# Reshaping an antibody against an ArsR family regulator

The target is an ArsR family transcriptional regulator from Desulfovibrionales, possibly a single domain of it: MKTKPLKTRIVEVFKNGELLNARAIHEIVMYDYPSENYCCIKTIEDHLKSLKAVGILNEEGSYIDDDGKLVSTYRISEYGLDKLHKAS

The binder is an antibody Fv, starting as: VH: QVQLVQSGAEVKKPGASVKVSCKASGYSLDGISIHWVRQAPGQGLEWMGYIKMLVDVIKYAQNFQDRVTMTRDTSISTAYMELSRLRSDDTAVYYCARRDLLRNINGMDYWGQGTTVTVSS VL: DIVMSQSPSSLSASVGDRVTITCKSSQSLYDSSLGKNRLAWYQQKPGKSPKLLIYWASRLDSGVPDRFSGSGSGTDFTLTISSLQPEDFATYYCQQSRSLLTFGQGTKLEIK

Modelled complex:
Amino acid sequence: MKTKPLKTRIVEVFKNGELLNARAIHEIVMYDYPSENYCCIKTIEDHLKSLKAVGILNEEGSYIDDDGKLVSTYRISEYGLDKLHKAS
Amino acid sequence: QVQLVQSGAEVKKPGASVKVSCKASGYSLDGISIHWVRQAPGQGLEWMGYIKMLVDVIKYAQNFQDRVTMTRDTSISTAYMELSRLRSDDTAVYYCARRDLLRNINGMDYWGQGTTVTVSS
Amino acid sequence: DIVMSQSPSSLSASVGDRVTITCKSSQSLYDSSLGKNRLAWYQQKPGKSPKLLIYWASRLDSGVPDRFSGSGSGTDFTLTISSLQPEDFATYYCQQSRSLLTFGQGTKLEIK
């Protein structure tokens, strides 16, 4: 079957209310999106920021990873869940 | 404390199926995948596949694609692996192991105790 | 599809020796999106479950003694035990996660 747009797939990954960051999402989807330029951490971070801006995701916190980088964590909002349930 | 507890040993005849359970405790299911790895007597580790606990993603090793089914029941934090059409060379210890994607690691940091499956006529 | 080859298949060494185990992959394990090599090392003692030692090729897991170290990149990786202890008797496995997941065939370390 044709692979969904990455942004659409990212929203679906959150459907069970999981707390995730960009690297976790990359690990979840990377085998379905073989182009590393398309499915890279930067692109996923940009999608997460966009989804937060439109209210589909909430940024729920951050932490410093093993590389000393500040990493944001996200969870689907009630608005995002409502939109996702209407699509199913 | 993180724990993975597997179901007990099984003895099966060729042609049967076996279903092994793996119950998780002591951690959130966020970002968790459960991997299944088997080890035949005197042999190395053989990866069978993984299932994500909260996301609808399952991946099987090609060798097992047509005989293995992985499921989970998130309400009891339990993953299952079922292997069908058993043969004598499926005799092995079957492990479940977790990978925590939020931990930013590429390895399985906790392993179940193993379930011995013996396939004999 | 990535084949992992370990060497040696087995070895014997004395307490205090420096031990080196190598792991070679059929394809590069470097992930440019992460800047990391997708290789891990495990220890398995007889009758026990495997234990994670090293992830991202060189990072020690919590509680792993600092006599263990991992190095290498691309297709060539090394596990080193700087001063072998009696409890290090085990089989060691490398594992790639660049293309799904595969293990090396294992290296059995026997203490003289």

Binder residues carry H: or L: for the heavy or light chain, and target residues have no prefix. Numbering is sequential along each chain.

The site spans a helical face from Arg23 to Asp32, the loop residues Asn16 to Asn21, and outlying acids such as Glu36 and Asp67. Every structure and outcome here is computed, not measured. Each mutant is built on and compared with the template, the best design so far.

## H:D30S, H:V55L and L:R98L

Problem: H:Asp30 touches Glu18 and Leu19, H:Val55 rests on Val13 and Ile28, and L:Arg98 forms a salt bridge with Glu36. What do a serine and two leucines do?

Solution: The mutant is predicted to bind more weakly. H:Ser30 keeps only a hydrogen bond to Leu19's backbone, H:Leu55 adds Glu18, and the Glu36 bridge disappears. The losses may outweigh the gain, though no substitution is isolated.

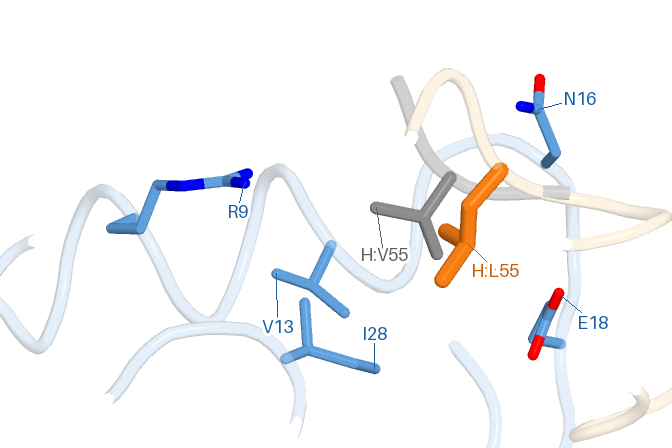
H:V55L, with the old side chain gray, the new one orange, and target residues including Val13, Glu18 and Ile28 blue. Only one of the repeated predictions is pictured each time, with dashes for its possible hydrogen bonds; the text counts only contacts that most of the models share.

## H:R99Y, L:L34Y and L:R98E

Problem: H:Arg99 pairs with Glu27, L:Leu34 lies against Arg23 and Ile41, and L:Arg98 pairs with Glu36. How do two tyrosines and a glutamate fare?

Solution: They come out behind in the prediction. L:Tyr34 hydrogen-bonds to His26 and Arg23's backbone, but both salt bridges vanish. Removing positive charge beside these acids is a plausible cause.

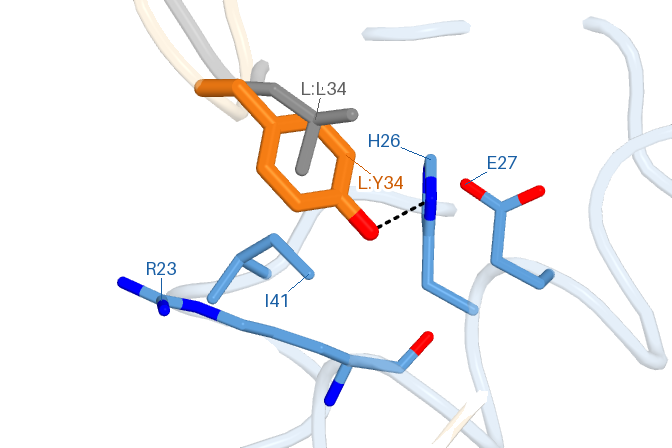
L:L34Y with Arg23, His26, Glu27 and Ile41.

## H:L101W

Problem: H:Leu101, in CDR-H3, sits against Ala24, Glu27 and Ile28. What happens with tryptophan?

Solution: Predicted binding is weaker. The larger ring reaches the same residues, so the contacts leave the result unexplained.

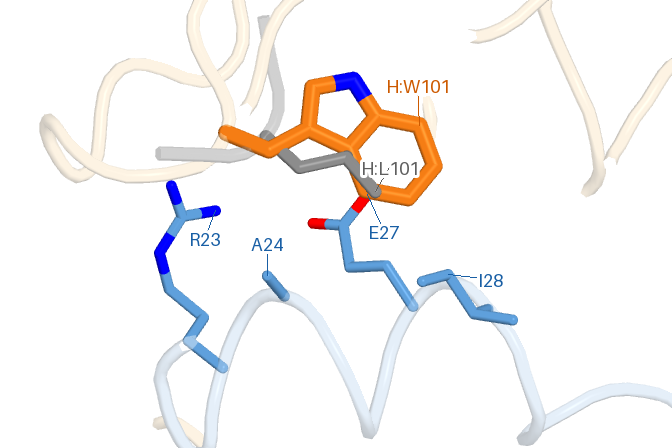
H:L101W beside Ala24, Glu27 and Ile28.

## L:L34Y

Problem: L:Leu34, in CDR-L1, contacts Arg23 and Ile41. What does tyrosine do alone?

Solution: This mutant is predicted to bind more tightly and becomes the template. Tyrosine keeps both contacts, leans on His26 and hydrogen-bonds to it, although neighbouring serines lose hydrogen bonds. A ring with a polar tip seems to suit this partly polar patch, so the earlier setback probably comes from the accompanying arginine substitutions.

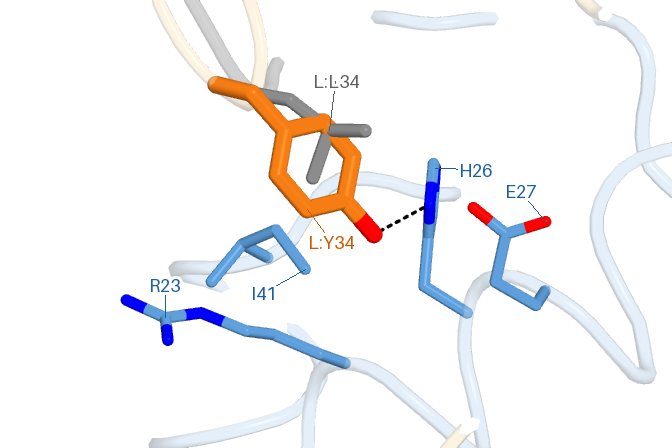
L:L34Y among Arg23, His26, Glu27 and Ile41.

## H:R99Q

Problem: H:Arg99, in CDR-H3, forms a salt bridge with Glu27. How does neutral glutamine compare?

Solution: It comes out behind in the prediction. Glutamine only grazes Glu27, apparently giving up the charge pair without a firm replacement.

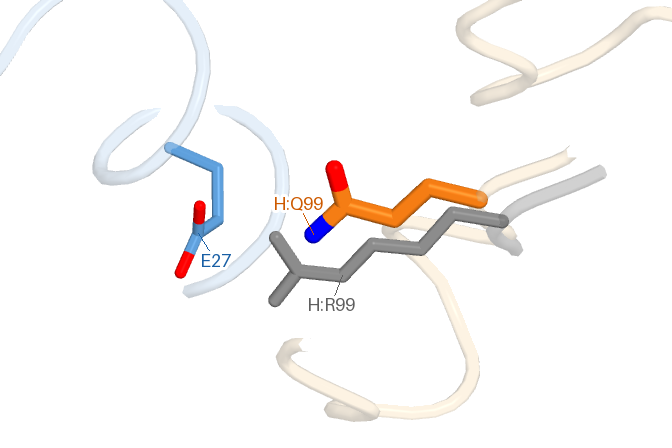
H:R99Q with Glu27.

## H:R99N

Problem: What if asparagine replaces the same partner of Glu27?

Solution: The mutant is predicted to bind far more weakly. H:Asn99 makes no lasting contact with the target. Shorter than glutamine, it probably cannot reach the acid.

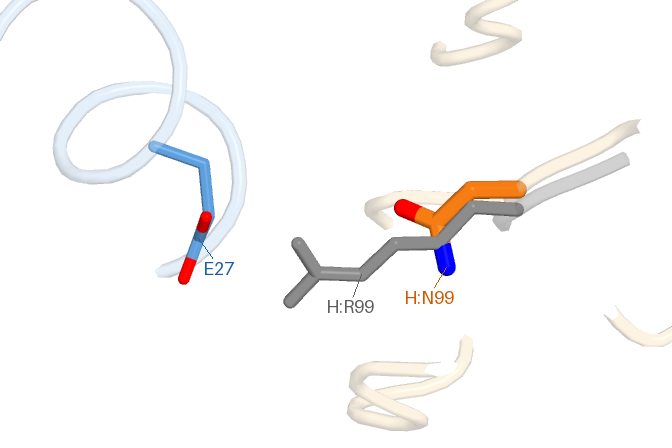
H:R99N with Glu27.

## H:D30N and H:L101P

Problem: H:Asp30 lies against Leu19 and the like-charged Glu18, while H:Leu101 covers Ala24, Glu27 and Ile28. What follows from asparagine and proline?

Solution: The pair falls far behind in the prediction. H:Asn30 retains only the bond to Leu19's backbone, proline misses Ile28, and H:Gly31 and H:Leu102 lose backbone hydrogen bonds. Proline's rigid ring may distort CDR-H3, but either substitution could contribute.

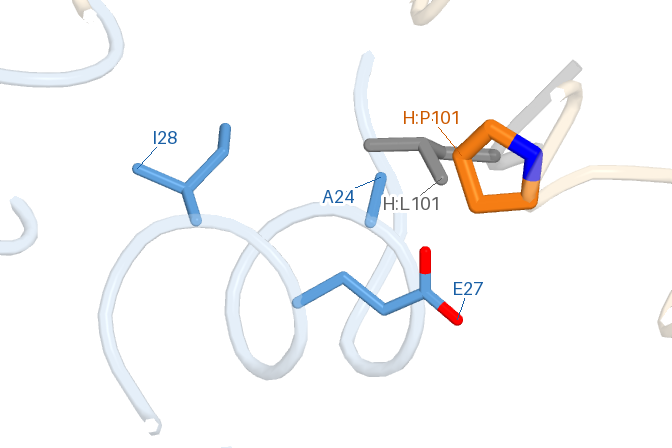
H:L101P with Ala24, Glu27 and Ile28.

## H:L101D

Problem: How does aspartate fare where H:Leu101 meets Ala24, Glu27 and Ile28?

Solution: Weaker binding is predicted. Aspartate loses Ile28 and puts a negative charge beside Glu27, and both changes probably hurt.

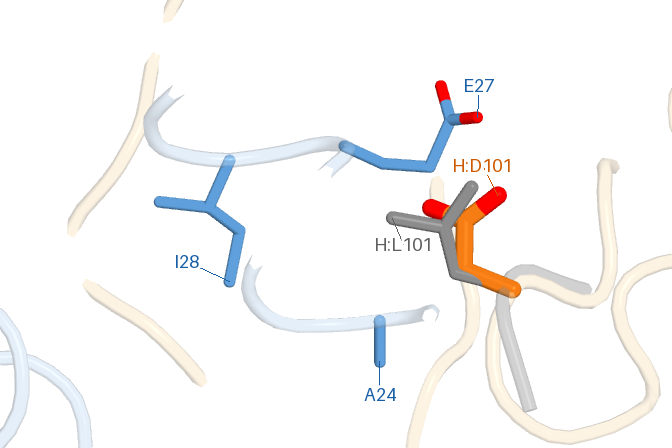
H:L101D with Ala24, Glu27 and Ile28.

## L:R38L

Problem: L:Arg38, in CDR-L1, bridges to Glu27 and touches Met30. What does leucine do here?

Solution: The mutant is predicted to bind much more weakly. Leucine loses both contacts and merely brushes Arg23. Glu27 seems to need this positive partner even with H:Arg99 present.

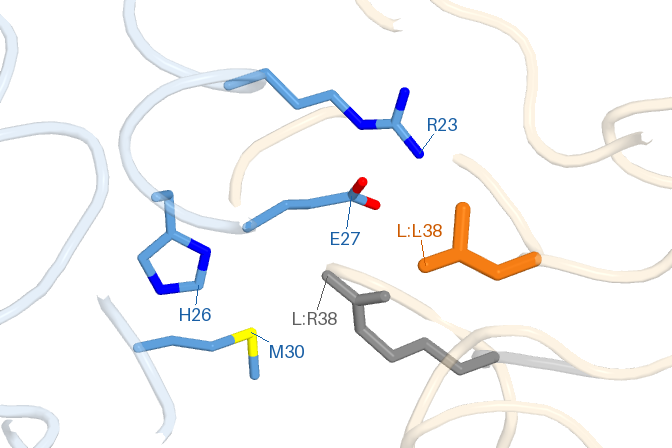
L:R38L with Arg23, His26, Glu27 and Met30.

## H:L102Y

Problem: H:Leu102, in CDR-H3, rests on Leu20 while its backbone hydrogen-bonds to Asn21 and Tyr63. How does tyrosine compare?

Solution: It comes out far behind in the prediction. Tyrosine adds contacts with Leu19, Arg23 and Ala24, but H:Asp30 loses its hold on Glu18 and Leu19. The bulkier ring may shift the fit at another loop's expense.

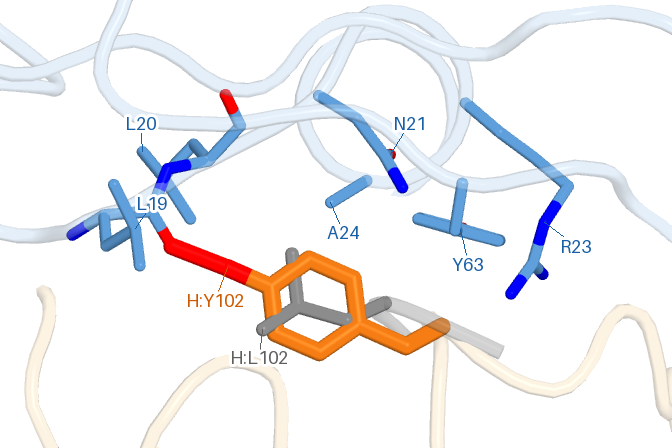
H:L102Y with Leu19, Leu20, Asn21, Arg23, Ala24 and Tyr63.

## H:I32L, H:K52H and L:L101F

Problem: H:Ile32 skims Glu18, H:Lys52 lies on Ile28, and L:Leu101, in CDR-L3, has no stable target contact. What do leucine, histidine and phenylalanine bring?

Solution: Together they are predicted to bind more tightly, and all three enter the template. H:Leu32 makes no lasting contact, H:His52 keeps Ile28, and L:Phe101 reaches Tyr31. That aromatic contact is an appealing explanation, but H:Val55 also gains Glu18, and the credit cannot be divided.

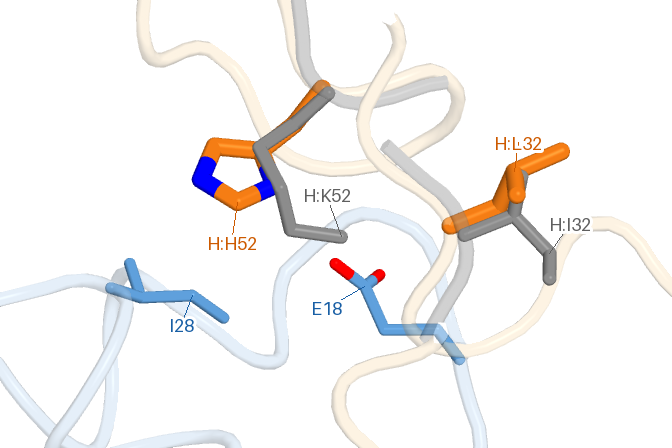
H:K52H and H:I32L with Glu18 and Ile28.

## H:L54G and H:R99Q

Problem: H:Leu54, in CDR-H2, touches Glu18 and bonds to Asn16 through its backbone. H:Arg99 pairs with Glu27 but sits near the like-charged Arg23. How do glycine and glutamine fare?

Solution: The mutant comes out ahead in the prediction and becomes the template. H:Gly54's backbone bonds to both Asn16 and Glu18, perhaps helped by glycine's flexibility. H:Gln99 now hydrogen-bonds to Glu27, with no charge to repel Arg23. Since H:R99Q alone falls behind on an earlier template, its effect may depend on context, or glycine may outweigh its cost.

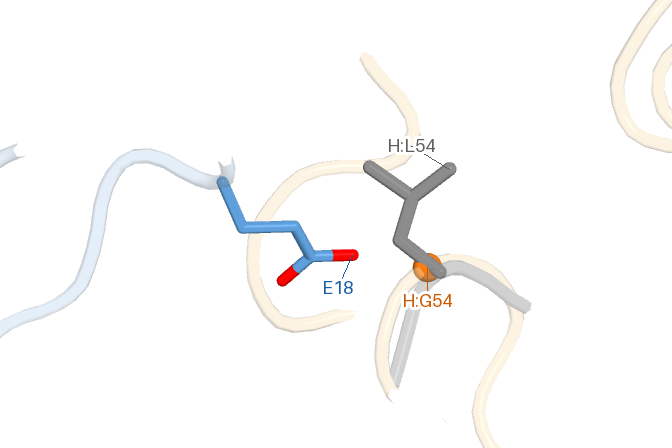
H:L54G beside Glu18.

## H:N104G

Problem: H:Asn104, in CDR-H3, leans on Arg23. What happens without its side chain?

Solution: Predicted binding is about the same, and the template stays. Glycine hardly reaches Arg23, suggesting that this contact contributes little.

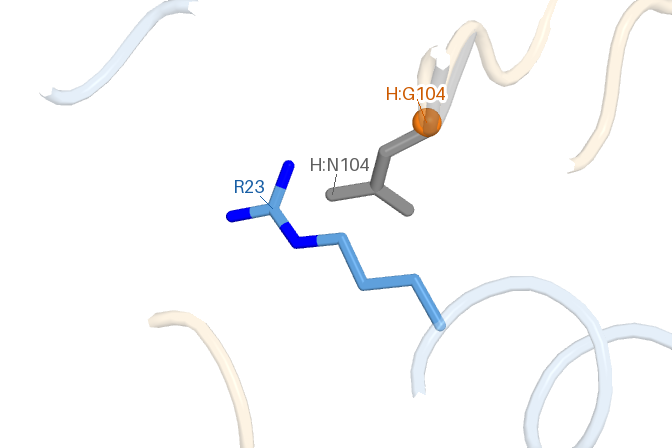
H:N104G with Arg23.

## H:K59Y, H:L101H and L:S97V

Problem: H:Lys59 pairs with Asp32, H:Leu101 covers Ala24, Glu27 and Ile28, and L:Ser97's backbone bonds to Tyr31. What do tyrosine, histidine and valine change?

Solution: This combination is predicted to bind more weakly. H:Tyr59 trades the salt bridge for hydrogen bonds and packing, L:Val97 loses the Tyr31 bond, and H:His101 misses Ile28. That last loss echoes proline and aspartate, though its share is unknown.

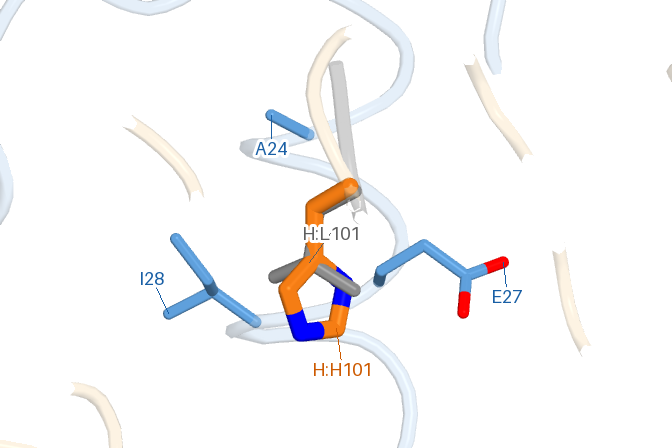
H:L101H with Ala24, Glu27 and Ile28.

## H:D56M

Problem: H:Asp56, in CDR-H2, bridges to Lys15 and hydrogen-bonds to Asn16. How does methionine compare?

Solution: It comes out roughly level in the prediction and is not kept. Methionine holds no steady contact, while H:His52 gains a bond to Glu18. The bridge may be worth little, or shifts elsewhere may compensate.

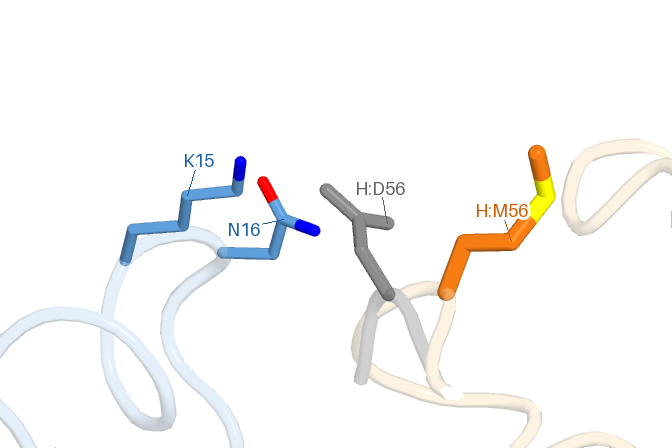
H:D56M with Lys15 and Asn16.

## L:S33M

Problem: L:Ser33, in CDR-L1, touches Ile41 and hydrogen-bonds to its backbone. What does methionine do here?

Solution: Far weaker binding is predicted. Methionine touches His26, Cys40 and Ile41 but loses the hydrogen bond, and bonds to Asn16, Glu27 and Glu36 disappear elsewhere. A small polar residue probably lets the interface seat better.

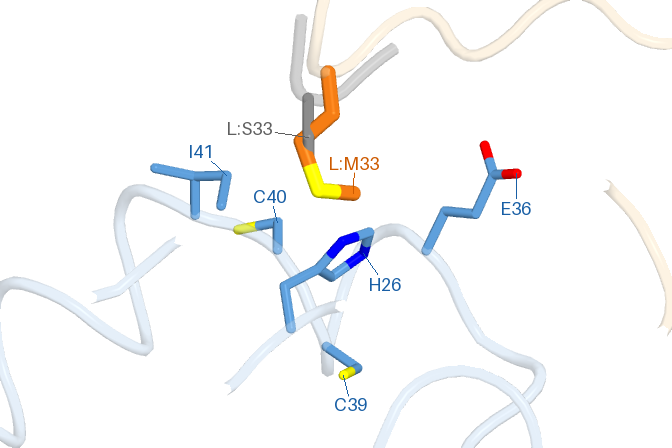
L:S33M with His26, Glu36, Cys40 and Ile41.

## H:L29H, H:V55M and H:D56S

Problem: H:Leu29 grazes Glu18, H:Val55 contacts Val13, Glu18 and Ile28, and H:Asp56 holds Lys15 and Asn16. What follows from histidine, methionine and serine?

Solution: The prediction is essentially unchanged, so the template remains. H:His29 still grazes Glu18, and H:Met55 only brushes Lys15 and Asn16. H:Ser56 bonds to Arg9 and Val13, possibly offsetting the lost contacts.

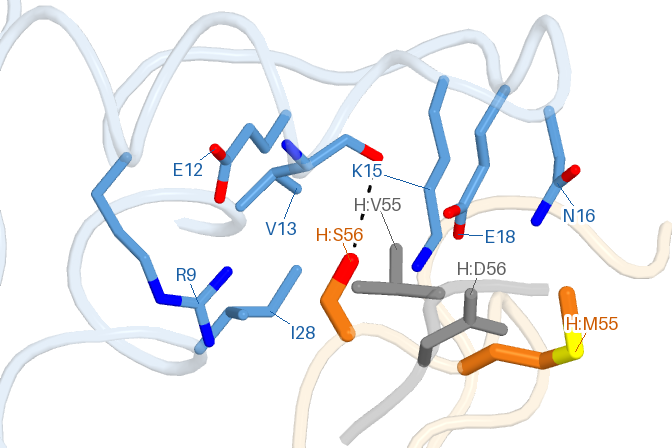
H:D56S and H:V55M with Arg9, Val13, Lys15, Asn16, Glu18 and Ile28.

## The design with H:I32L, H:K52H, H:L54G, H:R99Q, L:L34Y and L:L101F

The best design overall has a confidently modelled interface and is predicted to bind far more tightly than the start: VH: QVQLVQSGAEVKKPGASVKVSCKASGYSLDGLSIHWVRQAPGQGLEWMGYIHMGVDVIKYAQNFQDRVTMTRDTSISTAYMELSRLRSDDTAVYYCARQDLLRNINGMDYWGQGTTVTVSS VL: DIVMSQSPSSLSASVGDRVTITCKSSQSLYDSSYGKNRLAWYQQKPGKSPKLLIYWASRLDSGVPDRFSGSGSGTDFTLTISSLQPEDFATYYCQQSRSLFTFGQGTKLEIK

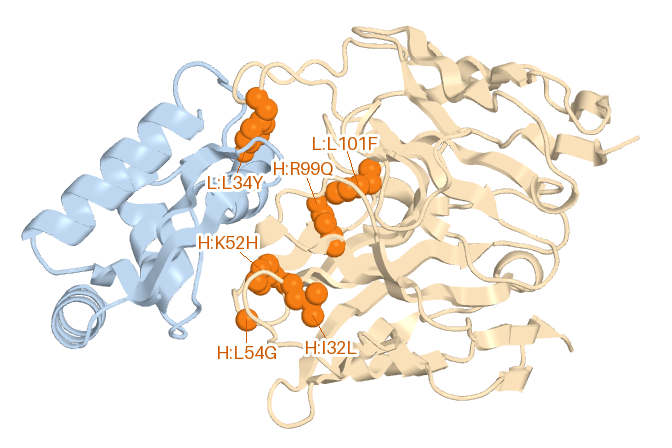
The final complex, with the target pale blue, the binder pale orange, and side chains that differ from the start as orange spheres.

On the central helix, the predictions favor polar partners for Glu27: arginine at L:38, and a residue at H:99 that reaches the acid with a salt bridge or hydrogen bond. Beside these they favor leucine at H:101, against Ala24 and Ile28, and at H:102, against Leu20.

In CDR-L1, they favor tyrosine at L:34 for His26 and a small hydrogen-bonding serine at L:33 for Ile41. Phenylalanine at L:101, against Tyr31, and glycine at H:54, beside Asn16 and Glu18, are supported only in combination with other substitutions. H:56 and H:104 appear tolerant.

The predictions argue against larger side chains at H:101, H:102 and L:33, negative charge beside Glu27, and probably proline at H:101. A substitution that touches more of this target can still fall behind, especially when hydrogen bonds are lost elsewhere.